# Fitting a nanobody to a short-chain dehydrogenase/reductase

The surface covered by this nanobody combined an oily stretch of helix and loop with several patches of charged and polar side chains. It belonged to a short-chain dehydrogenase/reductase (SDR) from Pseudomonadota. All structures and binding outcomes described here were computed rather than measured.

Target sequence: MNRTSKKVAVIAGVGEGLGQAIARRFAPDYHVVMFARDLEKLQGYAAQLREAGGEATGMKVDLRVEREIVEALATIEQEIGPIEVAVYNAGAQHRKPLLEISGDAFEKVWRLGAFGAFVFGREAVRHMEPRGKGTILFTGATSSLRGGANFGAFAAAKFATRAVIQSIAREFGPKGIHAATVIIDGAVNMPAIHRLFPDLAKSMPPDGMLSTDEVAETYYQIHRQHRSAWTLEADLRPYSEKF

Starting nanobody: QVQLVESGGGLVQAGDSLRLSCAASGRTYSIFLSAWFRQAPGKEREFVAAIFIDYGSTYYADSVRGRFTISKDNAKNTVNLRMNSLKSEDTAIYYCAASTINLSGGSSPNDPYNYWGQGTQVTVSS

Co-folded model of the target and the binder:
């Protein structure tokens, strides 16, 4: 294995579903750094990537805390390698009738889903811009496009992250920074569905839910695009879903 | 809390159609997945069909695919099972079930369907 400084792909918000699949897809070509609050789980994910021949690091980062994001990205640049790919995949779905959403709950949903994304994107640009190169991807949702009933808090956060990516793309695209939103516009085939709902999992039609590996491939392919034809926004859904 | 009440069961002849309804009350906005199960005498409870409430995506056991249709009516807070071309082997108690478990929360409960109705009998005579 080449031990010289490898370029870094940092993924903020890694759990057992899409975040892990993104990390796995970038691991052949990048030192993957994963942010989450549960360091023990991250160390397990990192060990799995290393057993597959990759370079991986888990870092405990509370994505609601600006200082932790700022310091973590600076640490990567100083101690691991230059960040070439930055993916913000964090956000907790929130579903509650409008009149039952407290101001505090709204602010908490926004803090993880929007504020953390803003800080992460800003600091990724800060490090990438002097090199004139880098890719910043934000994970969107159906709620990035449509404010559904009971999704007022979650949709507000997802619209906000979409707006931040558009601003980054306009300001820093000419400086070589590729910024895009990947909208996950359908049900994701998470490992939890198979563990918790095995009969449902057996009943699924072929490819009836978004494959985490195939979605992760889209992130990778957007990153590899020639600058003359960069994606700004992709909307992914299973072929069989009506919309 | 969520309460589920089934209706629409009865005695029908093979080849007939029947519509079951599952009325939900309480904190119904918390339901992300609704399902129908059935249990014939002397057999284990088996999955019949499911619907993701937010997306409307539907799934069916092989034994009912093409004959049964699960659907939702958001205005009435009901989940319906239209059963066409009924066979004697469809005879069972049909149960409505729902899950409010947050998949991203890492929970691993013993019964991921955490709300159940009391069931409605469907009998298909030959």
């Amino acid at each position: 294995m080449n031990r010289t400084s490898k370029k870094v792909a940092v993924i903020a918000g890694v759990g057992e579903g899409l975040g892990q699949a993104i990390a796995r897809r970038f691991a052949p070509d990048y030192h993957v750094v994963m942010f989450a609050r549960d360091l023990e789980k991250l160390q397990g994910y990192a060990a799995q990537l290393r057993e597959a021949g990759g370079e991986a690091t888990g870092m405990k980062v509370d994505l609601r805390v600006e200082r932790e994001i700022v310091e973590a990205l600076a640490t990567i640049e100083q101690e691991i390698g230059p960040i070439e790919v930055a993916v913000y995949n964090a956000g907790a779905q929130h579903r509650k009738p409008l009149l039952e959403i407290s101001g505090d709950a709204f602010e908490k949903v926004w803090r993880l889903g929007a504020f953390g994304a803003f800080v992460f994107g800003r600091e990724a640009v800060r490090h990438m811009e002097p090199r004139g190169k880098g890719t910043i991807l934000f994970t969107g949702a159906t709620s990035s496009l449509r404010g559904g009933a009971n999704f007022g808090a979650f949709a507000a956060a997802k619209f906000a992250t979409r707006a931040v990516i558009q601003s980054i793309a306009r300001e820093f695209g000419p400086k070589g920074i590729h910024a895009a939103t990947v909208i996950i516009d359908g049900a994701v085939n998470m490992p939890a569905i198979h563990r918790l709902f095995p009969d449902l999992a057996k009943s699924m039609p072929p490819d009836g839910m978004l494959s985490t590996d195939e979605v992760a491939e889209t992130y990778y392919q957007i990153h590899r695009q020639h600058r003359s034809a960069w994606t700004l926004e992709a909307d992914l859904r299973p072929y069989s879903e009506k919309f | 809390q969520v309460q589920l009440v089934e209706s629409g069961g009865g005695l029908v002849q093979a080849g007939d159609s029947l519509r079951l309804s599952c009325a939900a009350s309480g904190r119904t906005y918390s339901i992300f997945l609704s399902a129908w199960f059935r249990q014939a005498p002397g057999k284990e409870r088996e999955f019949v069909a499911a619907i993701f409430i937010d997306y409307g995506s539907t799934y069916y056991a092989d034994s009912v695919r093409g004959r049964f249709t699960i659907s939702k009516d958001n205005a009435k807070n009901t989940v319906n099972l239209r059963m066409n071309s009924l066979k004697s082997e469809d005879t069972a108690i049909y149960y409505c079930a729902a899950s409010t478990i947050n998949l991203s929360g890492g929970s691993s409960p013993n019964d991921p369907y955490n709300y159940w109705g009391q069931g409605t009998q469907v009998t298909v005579s030959s």

Residues are numbered sequentially along each chain, without an antibody numbering scheme. In the starting model, the binder's CDR1 loop ran along the target's Arg95, Lys96 and Pro97. CDR1 and CDR3 together surrounded the target's Phe197, while CDR2 and the framework covered its Leu200.

In each round, a script made one substitution in the baseline, the best design up to that point.

## The CDR1 and CDR3 edges

Round 1 tried Y29W in CDR1, and predicted binding was essentially unchanged. The binder's Tyr29 had rested against the target's Lys96 and Pro97, with a backbone hydrogen bond to Arg95. Tryptophan kept all of this and also leaned on Arg95, but the extra contact brought no clear benefit, so tyrosine stayed.

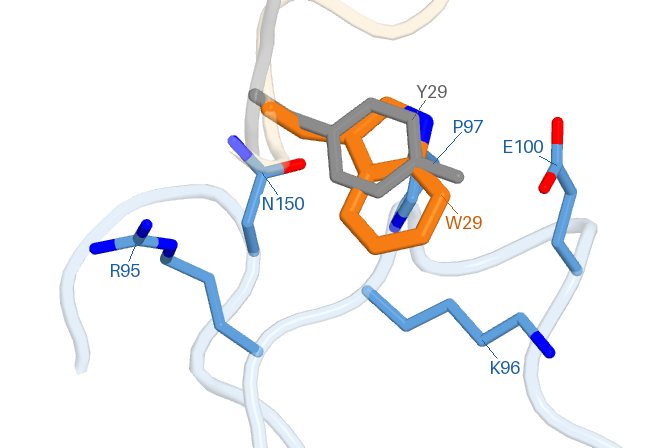
Y29W beside the target's Arg95, Lys96 and Pro97, with the old side chain in gray, the new one in orange and target residues in blue. Here and below, any dashes link polar atoms that lie close in one sampled model; the description keeps to bonds found in a majority of the models.

P109S, in round 2, left predicted affinity about where it was. The binder's Pro109, in CDR3, only grazed the target's Leu196, and serine did the same. With so little contact at stake, exchanging a rigid ring for a small polar group seemed to matter little, and the baseline stood.

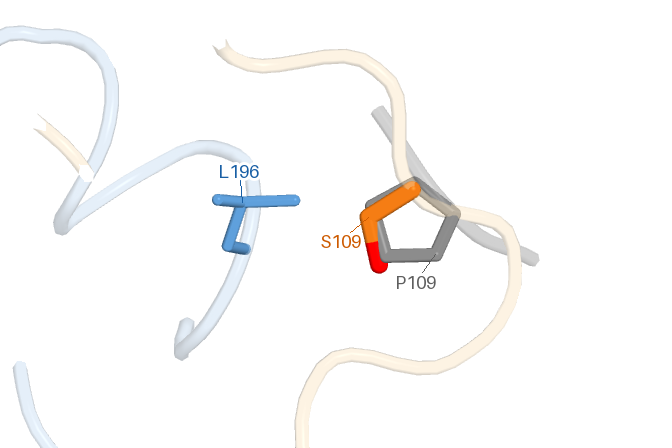
P109S near the target's Leu196.

In round 3, Y29F made no appreciable difference to predicted binding and was not kept. Phenylalanine still lay against the target's Lys96 and Pro97 and added Asn150, although the backbone hydrogen bond to Arg95 disappeared. Neither that bond nor the tyrosine hydroxyl appeared essential.

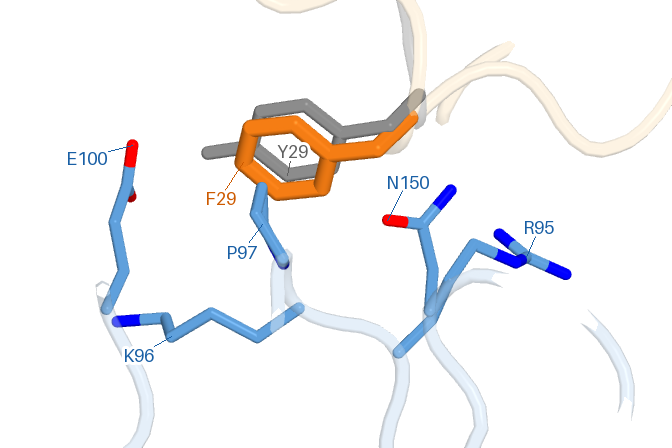
Y29F with the target's Arg95, Lys96, Pro97 and Asn150.

## CDR2 and the surface around the target's Glu241

Round 4 introduced Y55R, and predicted binding became stronger. The binder's Tyr55 had sat against the target's Gly186 and Ala187. Arginine kept the Gly186 contact, gave up Ala187 and formed a salt bridge with the target's Glu241. A long, positively charged side chain plausibly suited this spot because it could lie along the loop and still reach the acid.

Elsewhere, the binder's Phe52 gained contact with the target's Met204, and its Tyr59 with Ser203, while the binder's Ser30 and Arg65 lost hydrogen bonds. The salt bridge may therefore have been only part of the explanation. Y55R entered the baseline.

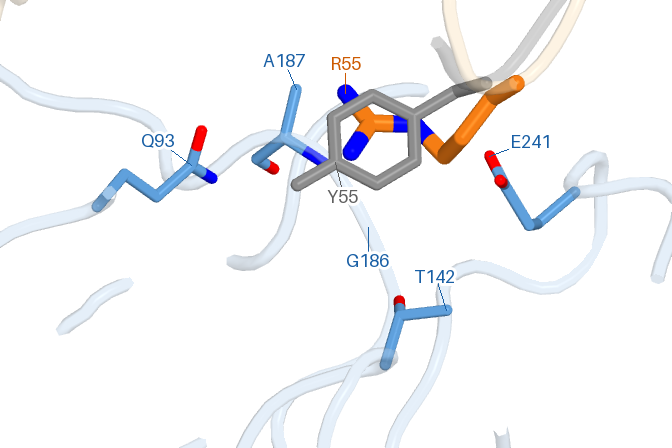
Y55R among the target's Gly186, Ala187 and Glu241.

Predicted affinity decreased with I53W in round 5. The binder's Ile53 had hardly reached the target's Arg95, whereas tryptophan pressed against it. However, two salt bridges vanished, from binder Asp54 to target Arg95 and from binder Arg55 to target Glu241, as did the contact between binder Phe52 and target Met204.

New hydrogen bonds from the binder's Ser57 and Arg65 evidently did not compensate. The bulky ring probably disturbed the arrangement of CDR2, and it was discarded.

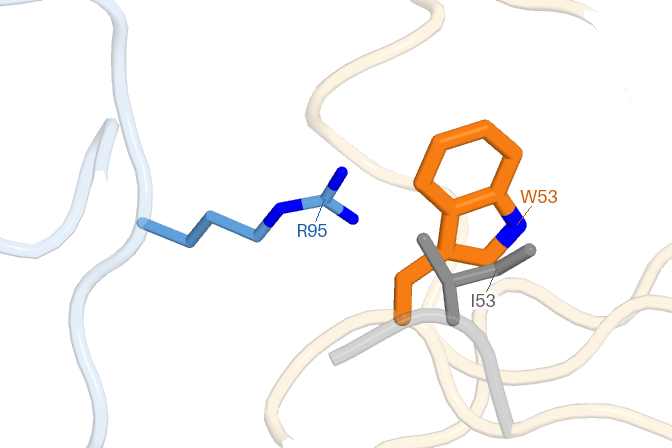
I53W next to the target's Arg95.

Round 6 brought S57N and an increase in predicted affinity. Both serine and asparagine made only marginal contact with the target's Glu241, so the contacts at this stage did not explain the gain. Asparagine's amide can donate a hydrogen bond from farther out than serine's hydroxyl, which might help near an acid. The baseline now carried Y55R and S57N.

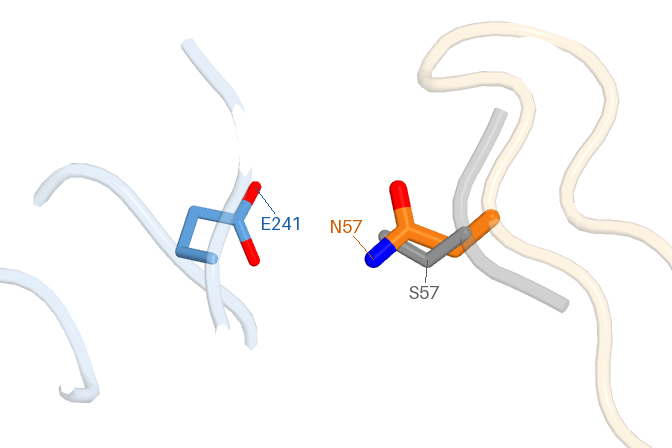
S57N near the target's Glu241.

## CDR1 along the target's Lys96 and Pro97

Y29W returned in round 7 on this updated baseline, and predicted binding held level. Tryptophan again preserved tyrosine's contacts and added one with the target's Arg95, while the binder's Asp54 stopped resting against that same arginine. The exchange offered no clear advantage and was not adopted.

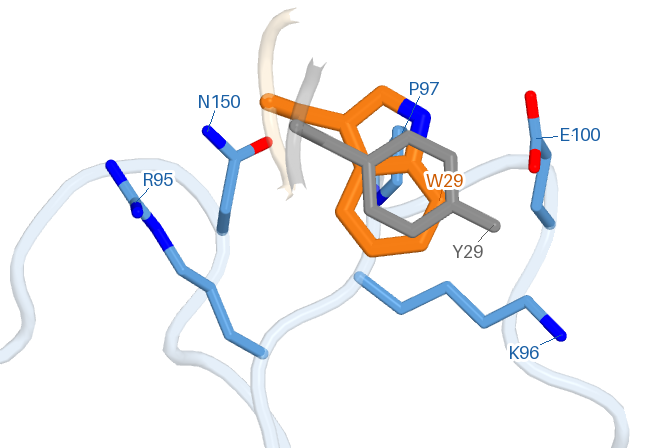
Y29W alongside the target's Arg95, Lys96 and Pro97.

Round 8 tested the much smaller Y29V, with little change in predicted affinity. Valine retained the backbone hydrogen bond to the target's Arg95 and the contact with Pro97, trading Lys96 for Asn150. The binder's Arg27 also formed a salt bridge with the target's Glu100. Position 29 apparently did not require an aromatic ring, though the baseline kept its tyrosine.

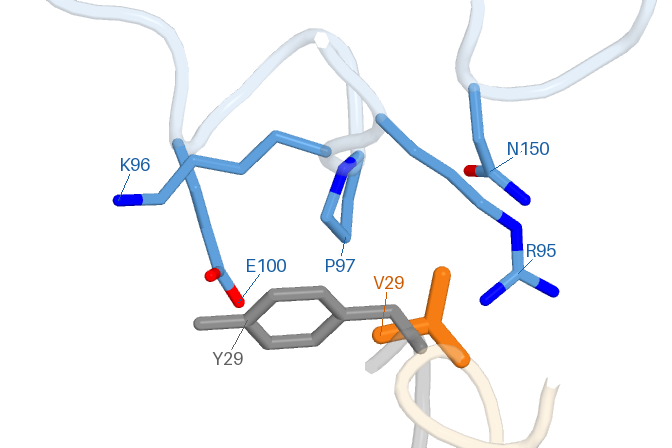
Y29V with the target's Arg95, Lys96, Pro97 and Asn150.

## CDR3 and CDR1 between the target's Phe197 and Arg95

With S99W in round 9, predicted binding was far weaker. The binder's Ser99, in CDR3, had sat against the target's Phe197. Tryptophan touched that ring too, but the binder's Pro112 and Tyr113 both lost their hold on it. Two aromatic rings can pair well, yet here the larger side chain probably crowded out neighbors that already fitted. Serine was retained.

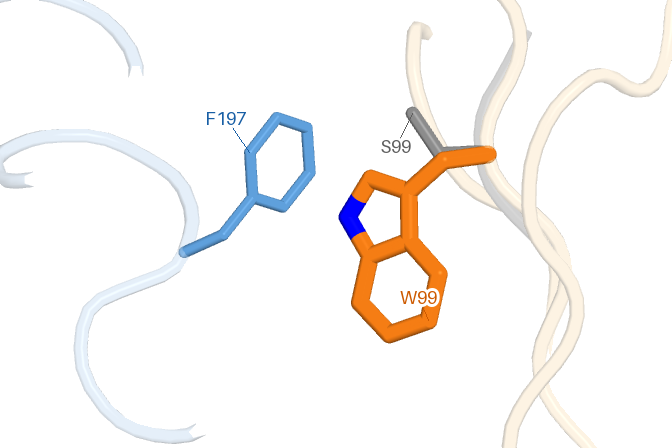
S99W against the target's Phe197.

Predicted affinity hardly moved when round 10 made I31Q in CDR1. The binder's Ile31 had a backbone hydrogen bond to the target's Arg95, and glutamine preserved it, as might be expected of a bond that does not use the binder's side chain. The binder's Arg65 regained a hydrogen bond to the backbone of the target's Ser203, but the baseline was not replaced.

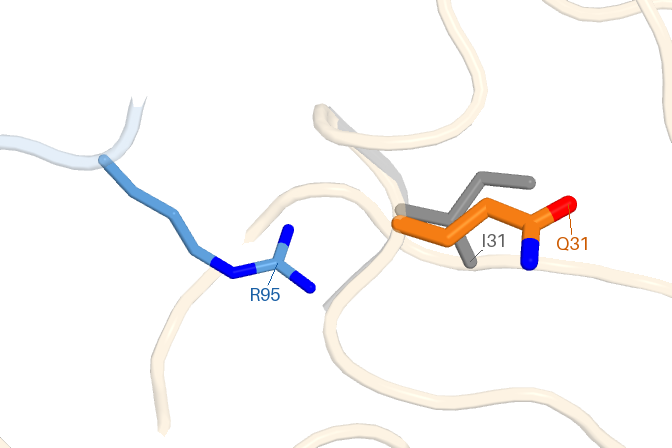
I31Q beside the target's Arg95.

L103Q followed in round 11, and predicted binding was comparable to the baseline's. The binder's Leu103, in CDR3, had nestled against the target's Ile193 and Phe197, whereas glutamine made no lasting contact with the target. Losing an oily contact might have been expected to cost something, so this one was perhaps peripheral. Leucine remained in place.

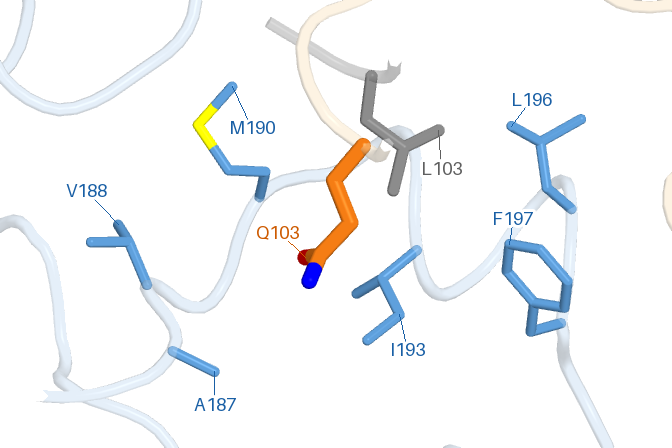
L103Q near the target's Ile193 and Phe197.

Round 12 made F32W in CDR1, and predicted affinity increased. The binder's Phe32 had touched the target's Phe197 in the starting model, but in the current baseline it merely brushed Arg95. Tryptophan settled against Phe197, and the binder's Pro109 gained a firmer contact with the target's Leu196.

The larger ring probably spanned a gap to the hydrophobic patch, and unlike tryptophan at position 99, it displaced no other contacts. F32W joined the baseline.

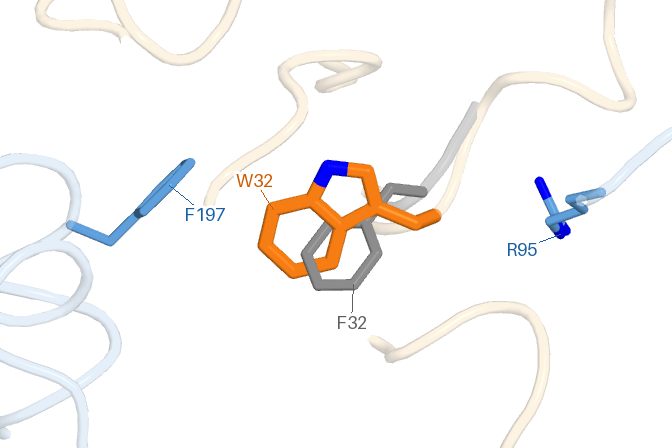
F32W with the target's Arg95 and Phe197.

## The rim at the target's Pro97 and Leu196

In round 13, Y29W was tried alongside the binder's new Trp32, and predicted binding stayed much the same. Tryptophan reproduced tyrosine's backbone hydrogen bond to the target's Arg95 and its contacts with Lys96 and Pro97. The extra bulk found no new partner and was not carried forward.

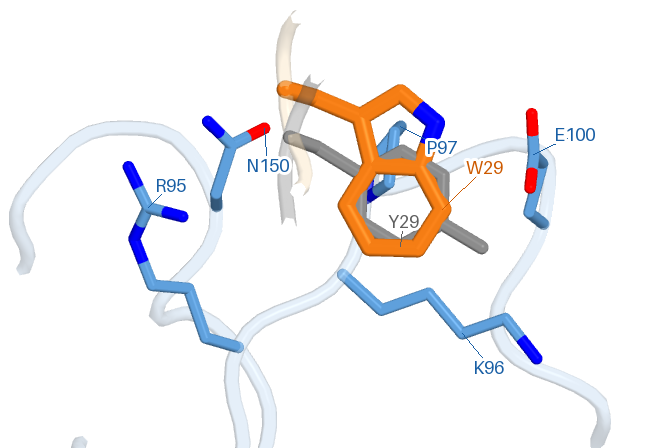
Y29W at the target's Arg95, Lys96 and Pro97.

Round 14 revisited P109S, with no meaningful shift in predicted affinity. This time the binder's Pro109 was resting on the target's Leu196, and serine reduced that to a glancing touch. Even this closer contact seemed to contribute little, and the baseline kept proline.

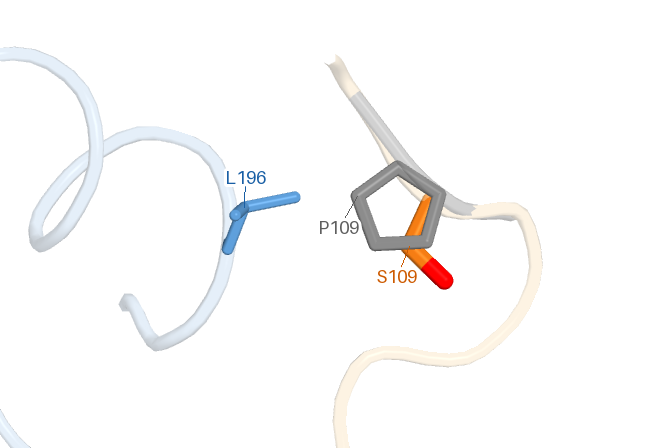
P109S beside the target's Leu196.

## The whole interface

The best design combined F32W, Y55R and S57N, and its predicted binding was far stronger than that of the starting nanobody.

Final nanobody: QVQLVESGGGLVQAGDSLRLSCAASGRTYSIWLSAWFRQAPGKEREFVAAIFIDRGNTYYADSVRGRFTISKDNAKNTVNLRMNSLKSEDTAIYYCAASTINLSGGSSPNDPYNYWGQGTQVTVSS

Its interface was modelled with confidence. The binder's Arg55 formed salt bridges with the target's Asp185 and Glu241 and a hydrogen bond with Thr142, although it also lay near the like-charged Arg146. The binder's Asn57 now hydrogen-bonded to the target's Glu241, a possible explanation for its earlier benefit.

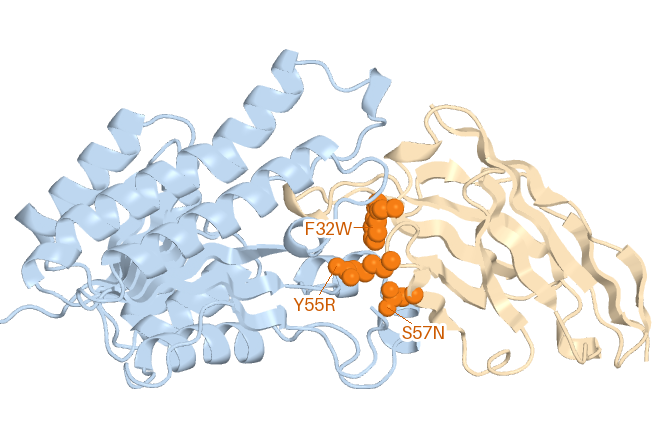
The final complex, with the target in pale blue, the binder in pale orange and side chains that differ from the start as orange spheres.

The predictions favored a close, mostly hydrophobic fit around the target's Phe197, supplied by the binder's Trp32, Leu33, Pro112 and Tyr113, with a small residue at position 99. The binder's Phe47, Phe52 and Tyr59 covered the neighboring surface around the target's Leu200, though those positions were never varied.

On the polar side, the models favored arginine at binder position 55 and asparagine at 57, both facing the target's Glu241, with the binder's Asp54 left paired to the target's Arg95. Binder positions 29, 31, 103 and 109 tolerated the substitutions tried without a predicted gain. The changes to avoid were bulky rings at binder positions 53 and especially 99, where tryptophan touched the target but its neighbors lost contacts and predicted binding weakened.